# Reading a nanobody interface with a Streptomyces NUDIX hydrolase

The target is a NUDIX hydrolase from Streptomyces, a member of a family that cleaves nucleoside diphosphate derivatives. Its site centres on a stretch that runs from a helix through a loop into a strand, offering exposed backbone among hydrophobic and charged side chains.

Target sequence: MPQPPFFLSPPAPPPPPPAAPRVPGAGAGRALLPAEEYVRSVPKSTGFACVFFTDAEHRPVQLRATYSRTHPWQFPGGTMDHGERPWETARRECREETGIEVPGPPRLLASVFGPPGADWPYSTTGCVFDGGRLTDEQIRSIVLDPDEHDAVRVLALEEWRPLMPPQDFARLEAVLTARLTGTAAYFDTWGWGED

Starting nanobody, 118 residues: EVQLVESGGGLVQPGRSLTLSCAASGFTISGYLMGWYRQAPGKQRELVAAINGDGTNYADSVKGRFTISRDNAKNSIYLQMNSLRPEDTALYYCAAIDIRSNDDDDYWGQGTQVTVSS

Structure prediction before any mutation:
């Protein structure tokens, strides 16, 4: 499986698989499992959230990941911590990776599903939120997290086309379109930039 | 005409300190994301400290030991390196990242060698 473009760090070695799921009735033939047993019995997914910025002229902002050669340009964002809502993750990761505090309210531009693959054994779901248009002062204030990113660029949409895989560009284009139209995008494969 | 010139590298023992300097000419550093990068033999170049406006950030491997600073009047950035370790041995580059253009327009110095060895 190709890696999703939203992997911001190489994953840790996968945890042991969850205990075998318990079907309804496995708890001694009762109608309901205890909540803790039920939660262990269902498939797990990881979550991520990220933020889409542009400058005043709607030129996308992207960060160059140190952890991915195949998907080098990324939105600020990352994996959700335990108990975080997606918007909380998006704001926290964005602050850590760029120094920018995104004001809200949350506005969804895309919902993303990534199936499991060889390097990441869980499904992943994610959100791309609108970070708005940065002022020149805000752009001059971007400070990268060196453990995650080693460059930042603010380029016109078509200037990104030769710099990223076709599926990554298609996703960037769709996210910008969602901001401009007000209709969020949905992605459930990583292959729709293939032609 | 555009130059970034690093200085202050050398051979030092573990636990010692060095200060690197980077003087820019031909452009004003205040319009750029400035950083110190390093490249050890056989390794990829890595960003270790960054400064943009008043904000700074560091790689975990150097956090608490290295401090980046900027002097706009001297058009220069600095890297104070304390508690140096053998794994800090690398060629250290100053760079000015032009956020508004393709990668080819970034400015890089020629680098200054830091060697930490007993």
């Amino acid at each position: 499986m190709p890696q999703p473009p939203f992997f911001l760090s190489p994953p840790a070695p996968p945890p042991p698989p969850p205990a075998a799921p318990r079907v309804p009735g496995a708890g001694a033939g009762r109608a309901l499992l205890p909540a803790e047993e039920y939660v262990r019995s269902v498939p797990k997914s990881t979550g991520f959230a990220c933020v889409f910025f542009t400058d005043a002229e709607h030129r996308p902002v992207q960060l160059r990941a140190t952890y991915s050669r195949t998907h080098p340009w990324q939105f600020p964002g990352g994996t959700m911590d335990h108990g975080e809502r997606p918007w909380e993750t998006a704001r926290r990761e964005c602050r850590e990776e760029t120094g920018i505090e995104v004001p809200g309210p949350p506005r969804l531009l895309a919902s993303v599903f990534g199936p499991p693959g060889a390097d990441w054994p869980y499904s992943t779901t994610g959100c791309v939120f609108d970070g708005g248009r940065l002022t020149d002062e805000q752009i001059r204030s971007i400070v990268l997290d060196p453990d995650e990113h080693d460059a930042v660029r603010v380029l016109a949409l078509e200037e990104w086309r030769p710099l990223m895989p076709p599926q990554d560009f298609a996703r960037l284009e769709a996210v910008l379109t969602a901001r401009l139209t007000g209709t969020a995008a949905y992605f459930d494969t990583w292959g729709w930039g293939e032609d | 005409e555009v130059q970034l010139v690093e200085s202050g590298g050398g051979l030092v023992q573990p636990g010692r300190s060095l200060t690197l300097s980077c003087a820019a000419s031909g452009f004003t550093i205040s319009g750029y994301l400035m950083g110190w990068y390093r490249q050890a033999p056989g390794k990829q170049r890595e960003l270790v400290a960054a400064i943009n406006g008043d904000g700074t950030n560091y790689a975990d491997s150097v956090k608490g030991r290295f401090t980046i600073s900027r002097d706009n009047a001297k058009n220069s950035i600095y890297l104070q390196m304390n508690s140096l370790r053998p794994e800090d041995t690398a060629l250290y580059y100053c760079a000015a990242i032009d956020i508004r253009s393709n990668d080819d327009d970034d400015y890089w110095g020629q680098g200054t060698q830091v060697t930490v060895s007993s």

Every structure and outcome here is computed, and none has been measured at the bench. Numbering runs sequentially along each chain and follows no antibody scheme. Changes are always in the binder, and each candidate is built from and compared with the reference, the best design so far.

## A59Y

What happens when A59 in CDR2 becomes tyrosine? The candidate is a far poorer predicted binder. The alanine only grazes target P146 and D147, and with tyrosine the binder cannot be placed reliably. A lightly touching residue may have little room around it, perhaps too little for a ring.

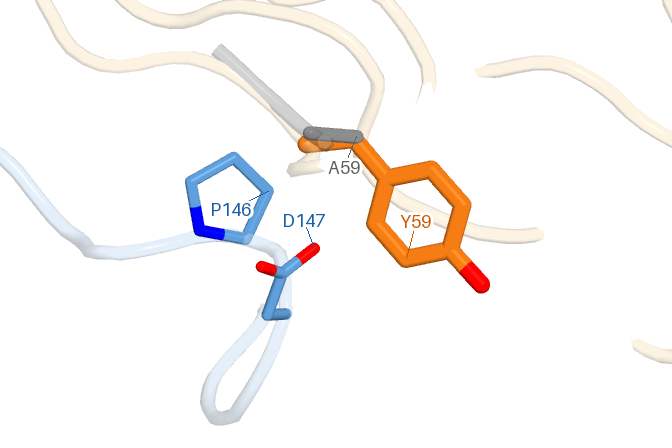
A59Y beside target P146 and D147, with the old side chain gray, the new one orange and target residues blue. Only one of the repeated predictions is pictured each time, with dashes for its possible hydrogen bonds; some don't hold up in repeat predictions, and the text doesn't count them.

## D98Y

How does tyrosine fare in place of D98 in CDR3? It comes out far behind in the prediction. The aspartate makes only slight contact with target R153, and the candidate has no dependable bound structure. Losing a negative charge near that arginine could matter, as could a disturbed loop, but the contacts do not settle it.

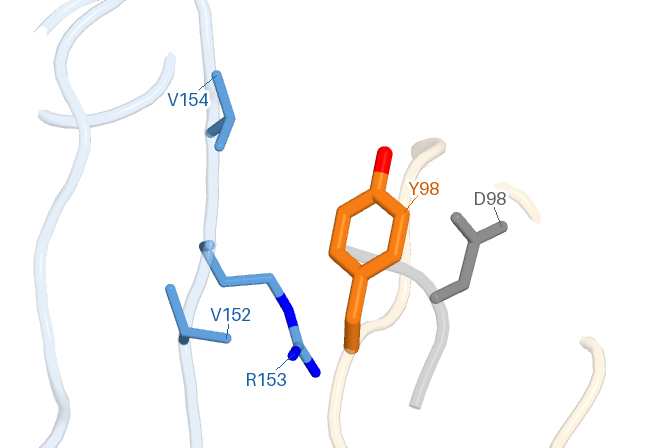
D98Y, overlaid on the reference pose, with target V152, R153 and V154.

## N52Q and N57L

Suppose two CDR2 asparagines change together, N52 to glutamine and N57 to leucine? The result is a much poorer predicted binder, with no trustworthy placement.

In the reference, N52 hydrogen-bonds to the backbone of target R140 and I142 and rests against both, as well as S141. Binder N57 bonds to the backbone of target L144 and lies against P146. Such bonds demand precise distances. Glutamine may overreach and leucine has no polar group, though their effects cannot be separated here.

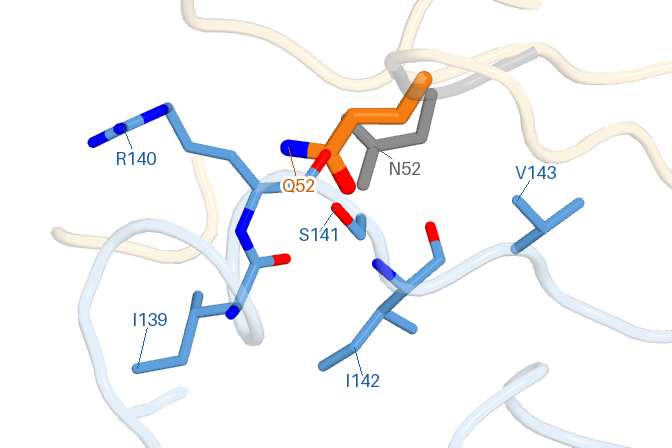
N52Q, overlaid on the reference pose, with target I139 through V143.

## S101L

What does leucine do at S101 in CDR3? The prediction puts it far behind. Serine just brushes target R153 and L155, while leucine leaves the complex unresolved. A hydrophobic neighbour does not guarantee a pocket, and the loop may need a small or polar residue here.

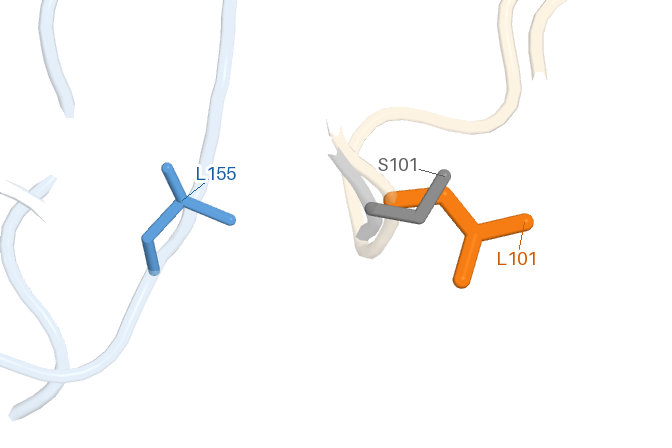
S101L beside target L155.

## G55L and N102R

And if G55L in CDR2 is paired with N102R in CDR3? This candidate is a far poorer predicted binder. G55 skims target V143 and binder N102 skims target L155, but after the changes no convincing arrangement emerges. Such faint contacts explain little, and neither change can be blamed alone.

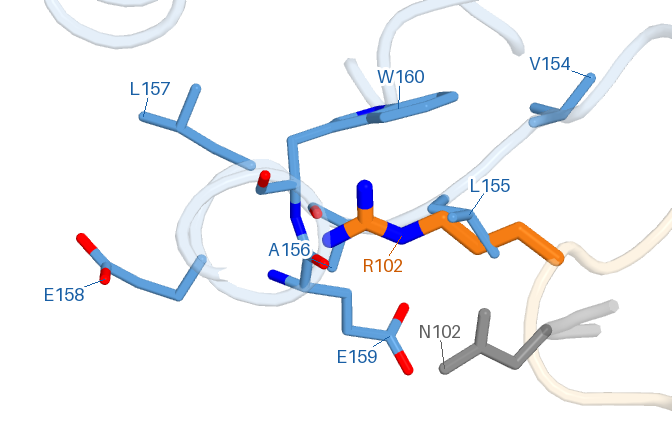
N102R, overlaid on the reference pose, with target V154 through W160.

## N57R

What follows from changing only N57, to arginine? The candidate falls far behind in the prediction, and its position on the target is uncertain. Arginine can donate hydrogen bonds, but its long, charged side chain probably cannot reproduce the short link from asparagine to the backbone of target L144.

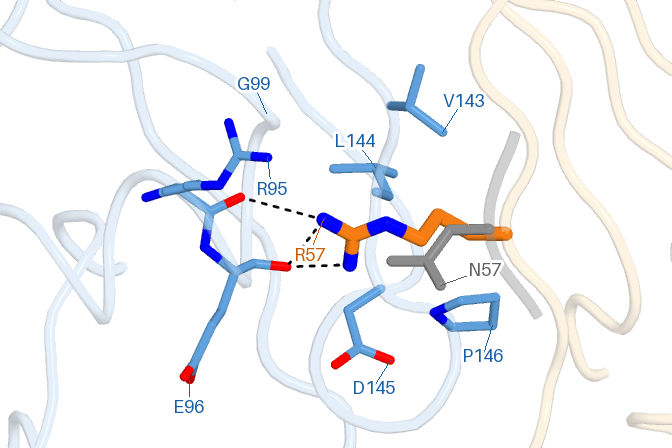
N57R with target R95, E96, G99 and V143 through P146.

## N52W

How about tryptophan at N52? It gives a much poorer predicted binder that lacks a well-defined complex. The asparagine holds a small amide against the backbone of target R140 and I142. A bulky indole would likely give up those bonds and crowd the surface too.

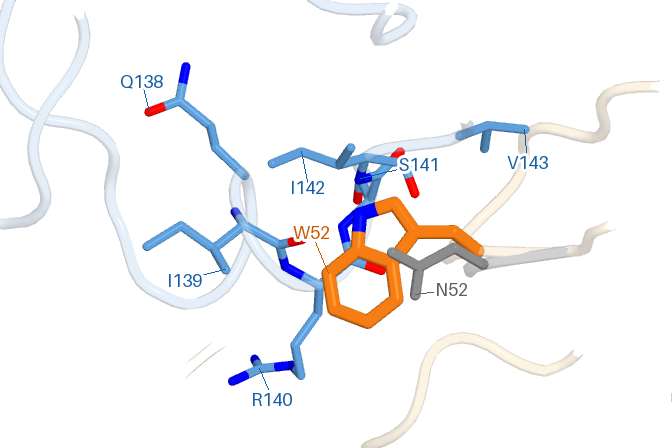
N52W, overlaid on the reference pose, with target Q138 through V143.

## N52H and N57F

What if both asparagines become rings, histidine at 52 and phenylalanine at 57? The pair comes out far behind in the prediction, without a credible pose. The bonds to the backbone of target R140, I142 and L144 are again at stake: histidine presents its polar atoms differently, and the phenylalanine side chain has none. Either change could be responsible.

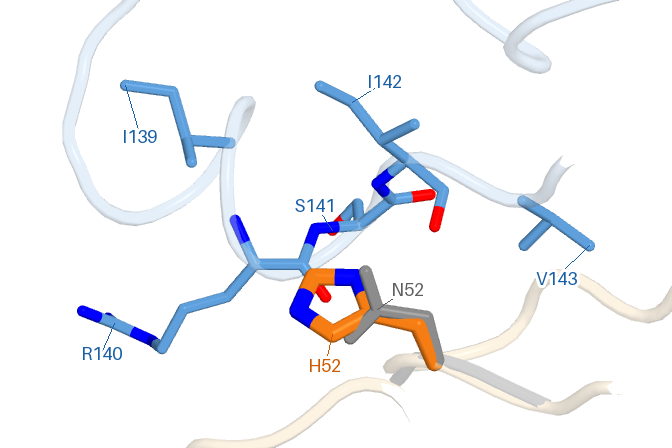
N52H, overlaid on the reference pose, with target I139 through V143.

## Y58I

Where does isoleucine in place of Y58 leave the design? It is a poorer predicted binder. This CDR2 tyrosine lightly touches target P146 and D147, whereas isoleucine reaches only P146. Binder A59 now settles against that proline, apparently without making up the difference. The ring may help support CDR2, though the contacts offer no clear cause.

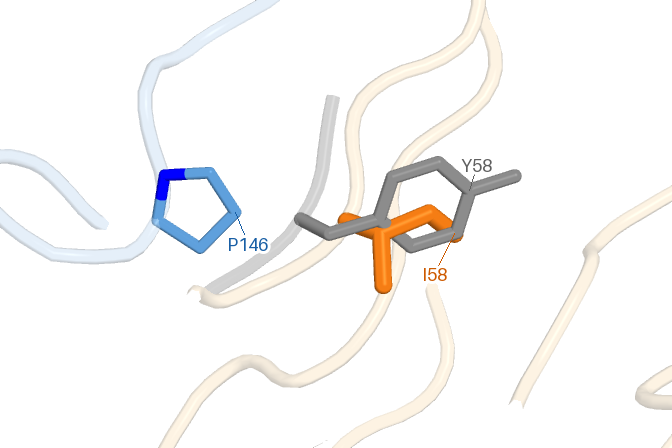
Y58I beside target P146.

## I99L

Does it matter whether CDR3 position 99 holds isoleucine or leucine? It does, for I99L comes out behind in the prediction. Both make a backbone-to-backbone hydrogen bond with target V154. Isoleucine, however, nestles against target I139 and V152, while leucine meets V152 and V154. The two side chains differ only in where they branch, so the cost plausibly comes from shape and the lost I139 contact.

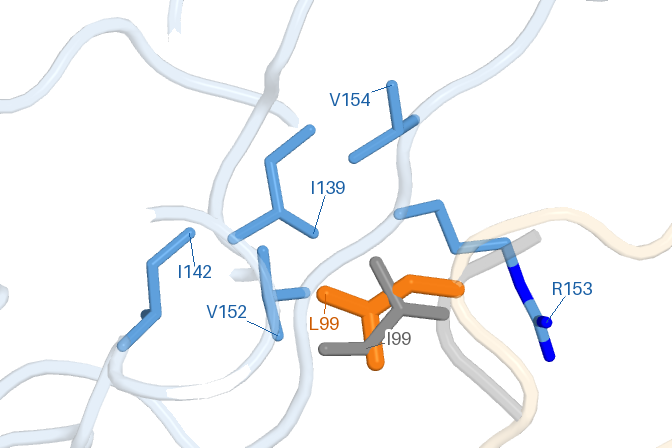
I99L among target I139, I142 and V152 through V154.

## I99L and N102D

What happens when N102D accompanies I99L? The candidate is a poorer predicted binder than the reference, still the starting design. Its placement is too uncertain to show what replaces the contacts of I99 with target I139, V152 and V154, or the light touch of binder N102 on target L155. Since leucine alone already trails, the aspartate's part is unclear.

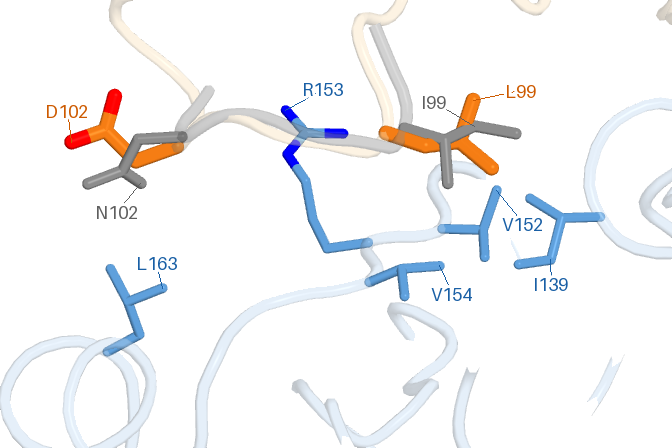
I99L and N102D with target I139, V152 through V154 and L163.

## I97Q

What comes of exchanging hydrophobic I97 in CDR3 for polar glutamine? The candidate is a better predicted binder and becomes the reference.

Isoleucine scarcely reaches target V152 and R153. Glutamine hydrogen-bonds to the backbone of target D150 and V152, bonds to R153 and lies against A151. Elsewhere, binder N52 loses its packing with target S141. An amide can both donate and accept hydrogen bonds, which probably suits this exposed stretch of strand better than a hydrocarbon does.

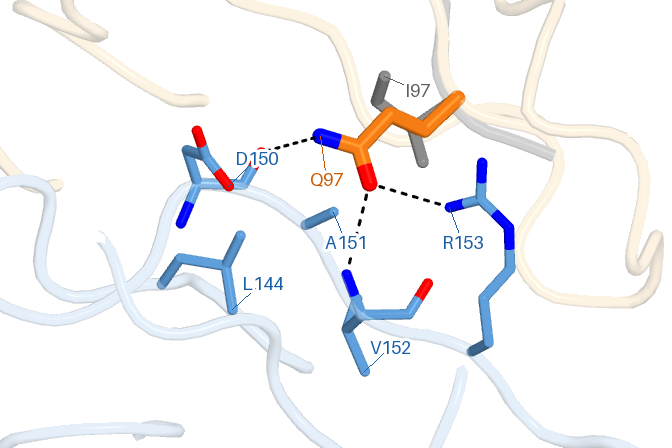
I97Q with target L144 and D150 through R153.

## N52D

With Q97 in place, how does aspartate serve at N52? It lands far behind in the prediction, and no reliable complex forms. Aspartate is about the size of asparagine, but it is charged and lacks the amide's hydrogen-bond donor. Together with the other replacements here, this suggests that the backbone of target R140 and I142 calls for both a compact shape and a donor.

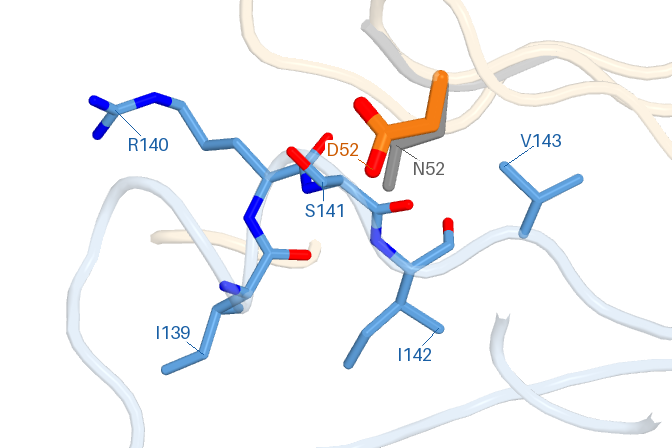
N52D, overlaid on the reference pose, with target I139 through V143.

## D103P

What does proline do in place of D103 in CDR3? It comes out far ahead in the prediction and joins Q97 in the reference.

The aspartate has only glancing contact with target R153. Proline sits against target W73, R153 and L163. Its nonpolar ring is a natural partner for aromatic and aliphatic surfaces, and its restricted backbone may also steady the loop.

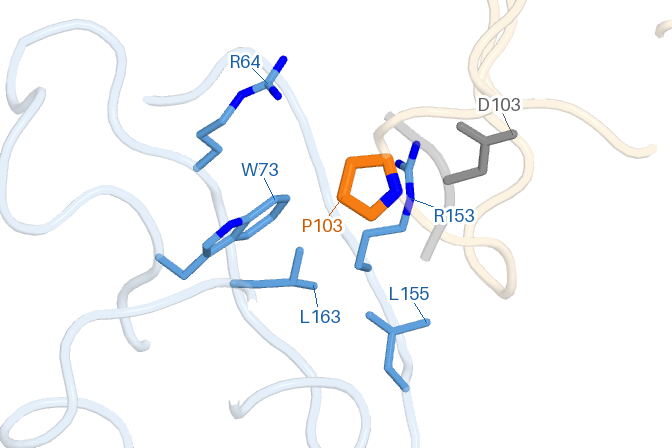
D103P with target R64, W73, R153, L155 and L163.

## G55K and R100Y

How do G55K in CDR2 and R100Y in CDR3 fare together? They make a better predicted binder, and both are carried forward.

Lysine rests against target V143, which glycine hardly reaches. Binder R100 forms salt bridges with target D55 and D136 but sits near the positive charge of target R59. Tyrosine trades those bridges for a hydrogen bond to D136 and packing against target R59, I139 and V154. Meanwhile, binder N52 loses its packing with target I142. Less repulsion and more buried surface could explain the gain, but neither change is tested alone.

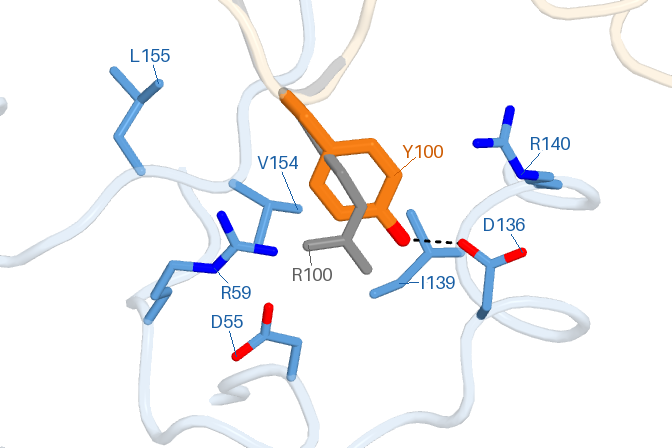
R100Y among target residues including D55, R59, D136, I139 and V154.

## G31A and L33F

What about two changes in CDR1, G31A and L33F? The prediction is about level, so the reference stays as it is. Alanine keeps the backbone hydrogen bond to target R140, and phenylalanine keeps the contact with target L144 while adding V152. Binder N52 regains its packing with target I142, but binder Q97 loses its bond to the backbone of target V152. The gains and the loss may cancel.

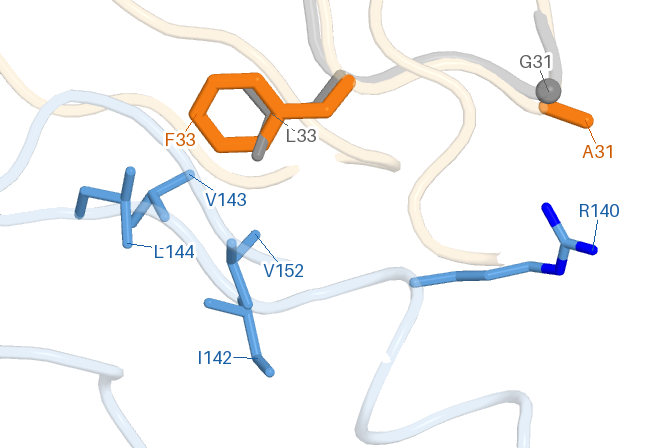
L33F and G31A with target R140, I142 through L144 and V152.

## K55Y and S101W

Where do the aromatic changes K55Y and S101W lead? They give a far poorer predicted binder whose placement is doubtful. In the reference, K55 lies against target V143 and binder S101 makes a backbone hydrogen bond to target R153. The earlier S101L result makes bulk at 101 a reasonable suspect, although the tyrosine may contribute.

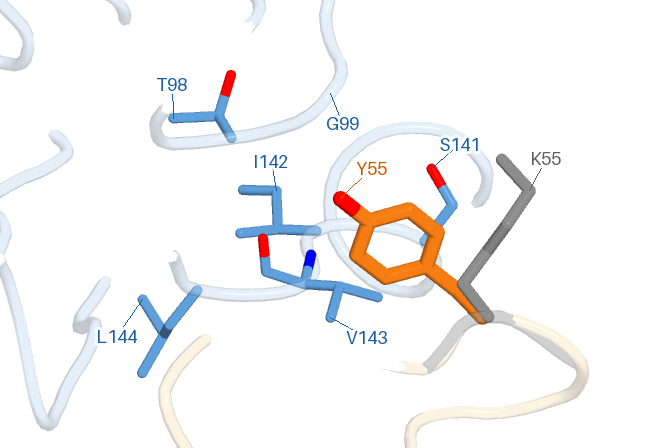
K55Y, overlaid on the reference pose, with target T98, G99 and S141 through L144.

## P103D

What if P103 returns to aspartate? The candidate comes out far behind in the prediction, so proline stays. Packing against target W73, R153 and L163 shrinks to a slight touch on R153, and a new hydrogen bond from binder N102 to target E159 does not appear to compensate. The predictions thus favor proline whichever way the exchange is made.

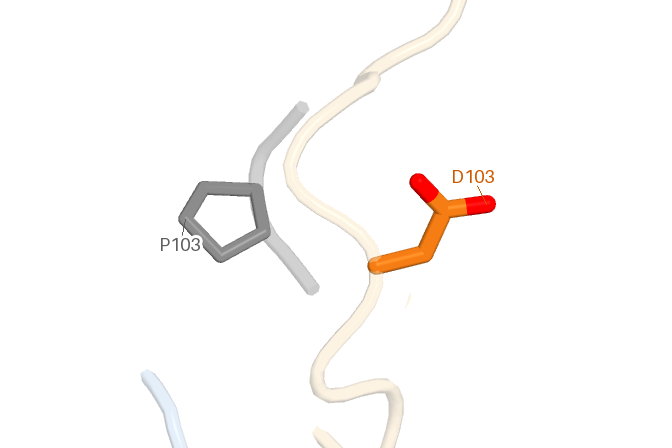
P103D, with the reference binder overlaid on the new pose and no target residue close enough to draw.

## What this target wants from a binder

The best design overall carries G55K, I97Q, R100Y and D103P. It is a far better predicted binder than the start, and its interface is modelled with confidence.

Final sequence: EVQLVESGGGLVQPGRSLTLSCAASGFTISGYLMGWYRQAPGKQRELVAAINGDKTNYADSVKGRFTISRDNAKNSIYLQMNSLRPEDTALYYCAAQDIYSNPDDDYWGQGTQVTVSS

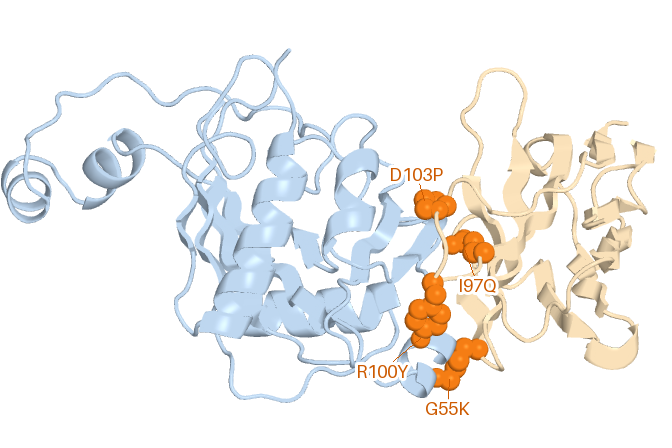
The whole final complex, with the target pale blue, the binder pale orange and side chains that differ from the start as orange spheres.

The predictions favor neutral amides that reach the target's backbone: N52 for target R140 and I142, N57 for target L144, and Q97 for target D150 and V152. In CDR3 they also favor closely fitted nonpolar shapes, with isoleucine at 99 against target I139 and V152, and proline at 103 against target W73, R153 and L163. Binder K55 and Y100 are favored as a pair.

Around these, binder L33 and L47 cover target L144, binder Y37 bonds to the backbone of target D150, and binder D106 forms a salt bridge with target R153. Of those four binder positions, only 33 is varied here.

The predictions disfavor the replacements tried for either CDR2 asparagine, as well as isoleucine at 58, tyrosine at 59 or 98, leucine at 99, bulk at 101 and aspartate at 103. Light contact is no promise of spare room, and the favored side chains are those whose shape and polarity match the surface opposite them.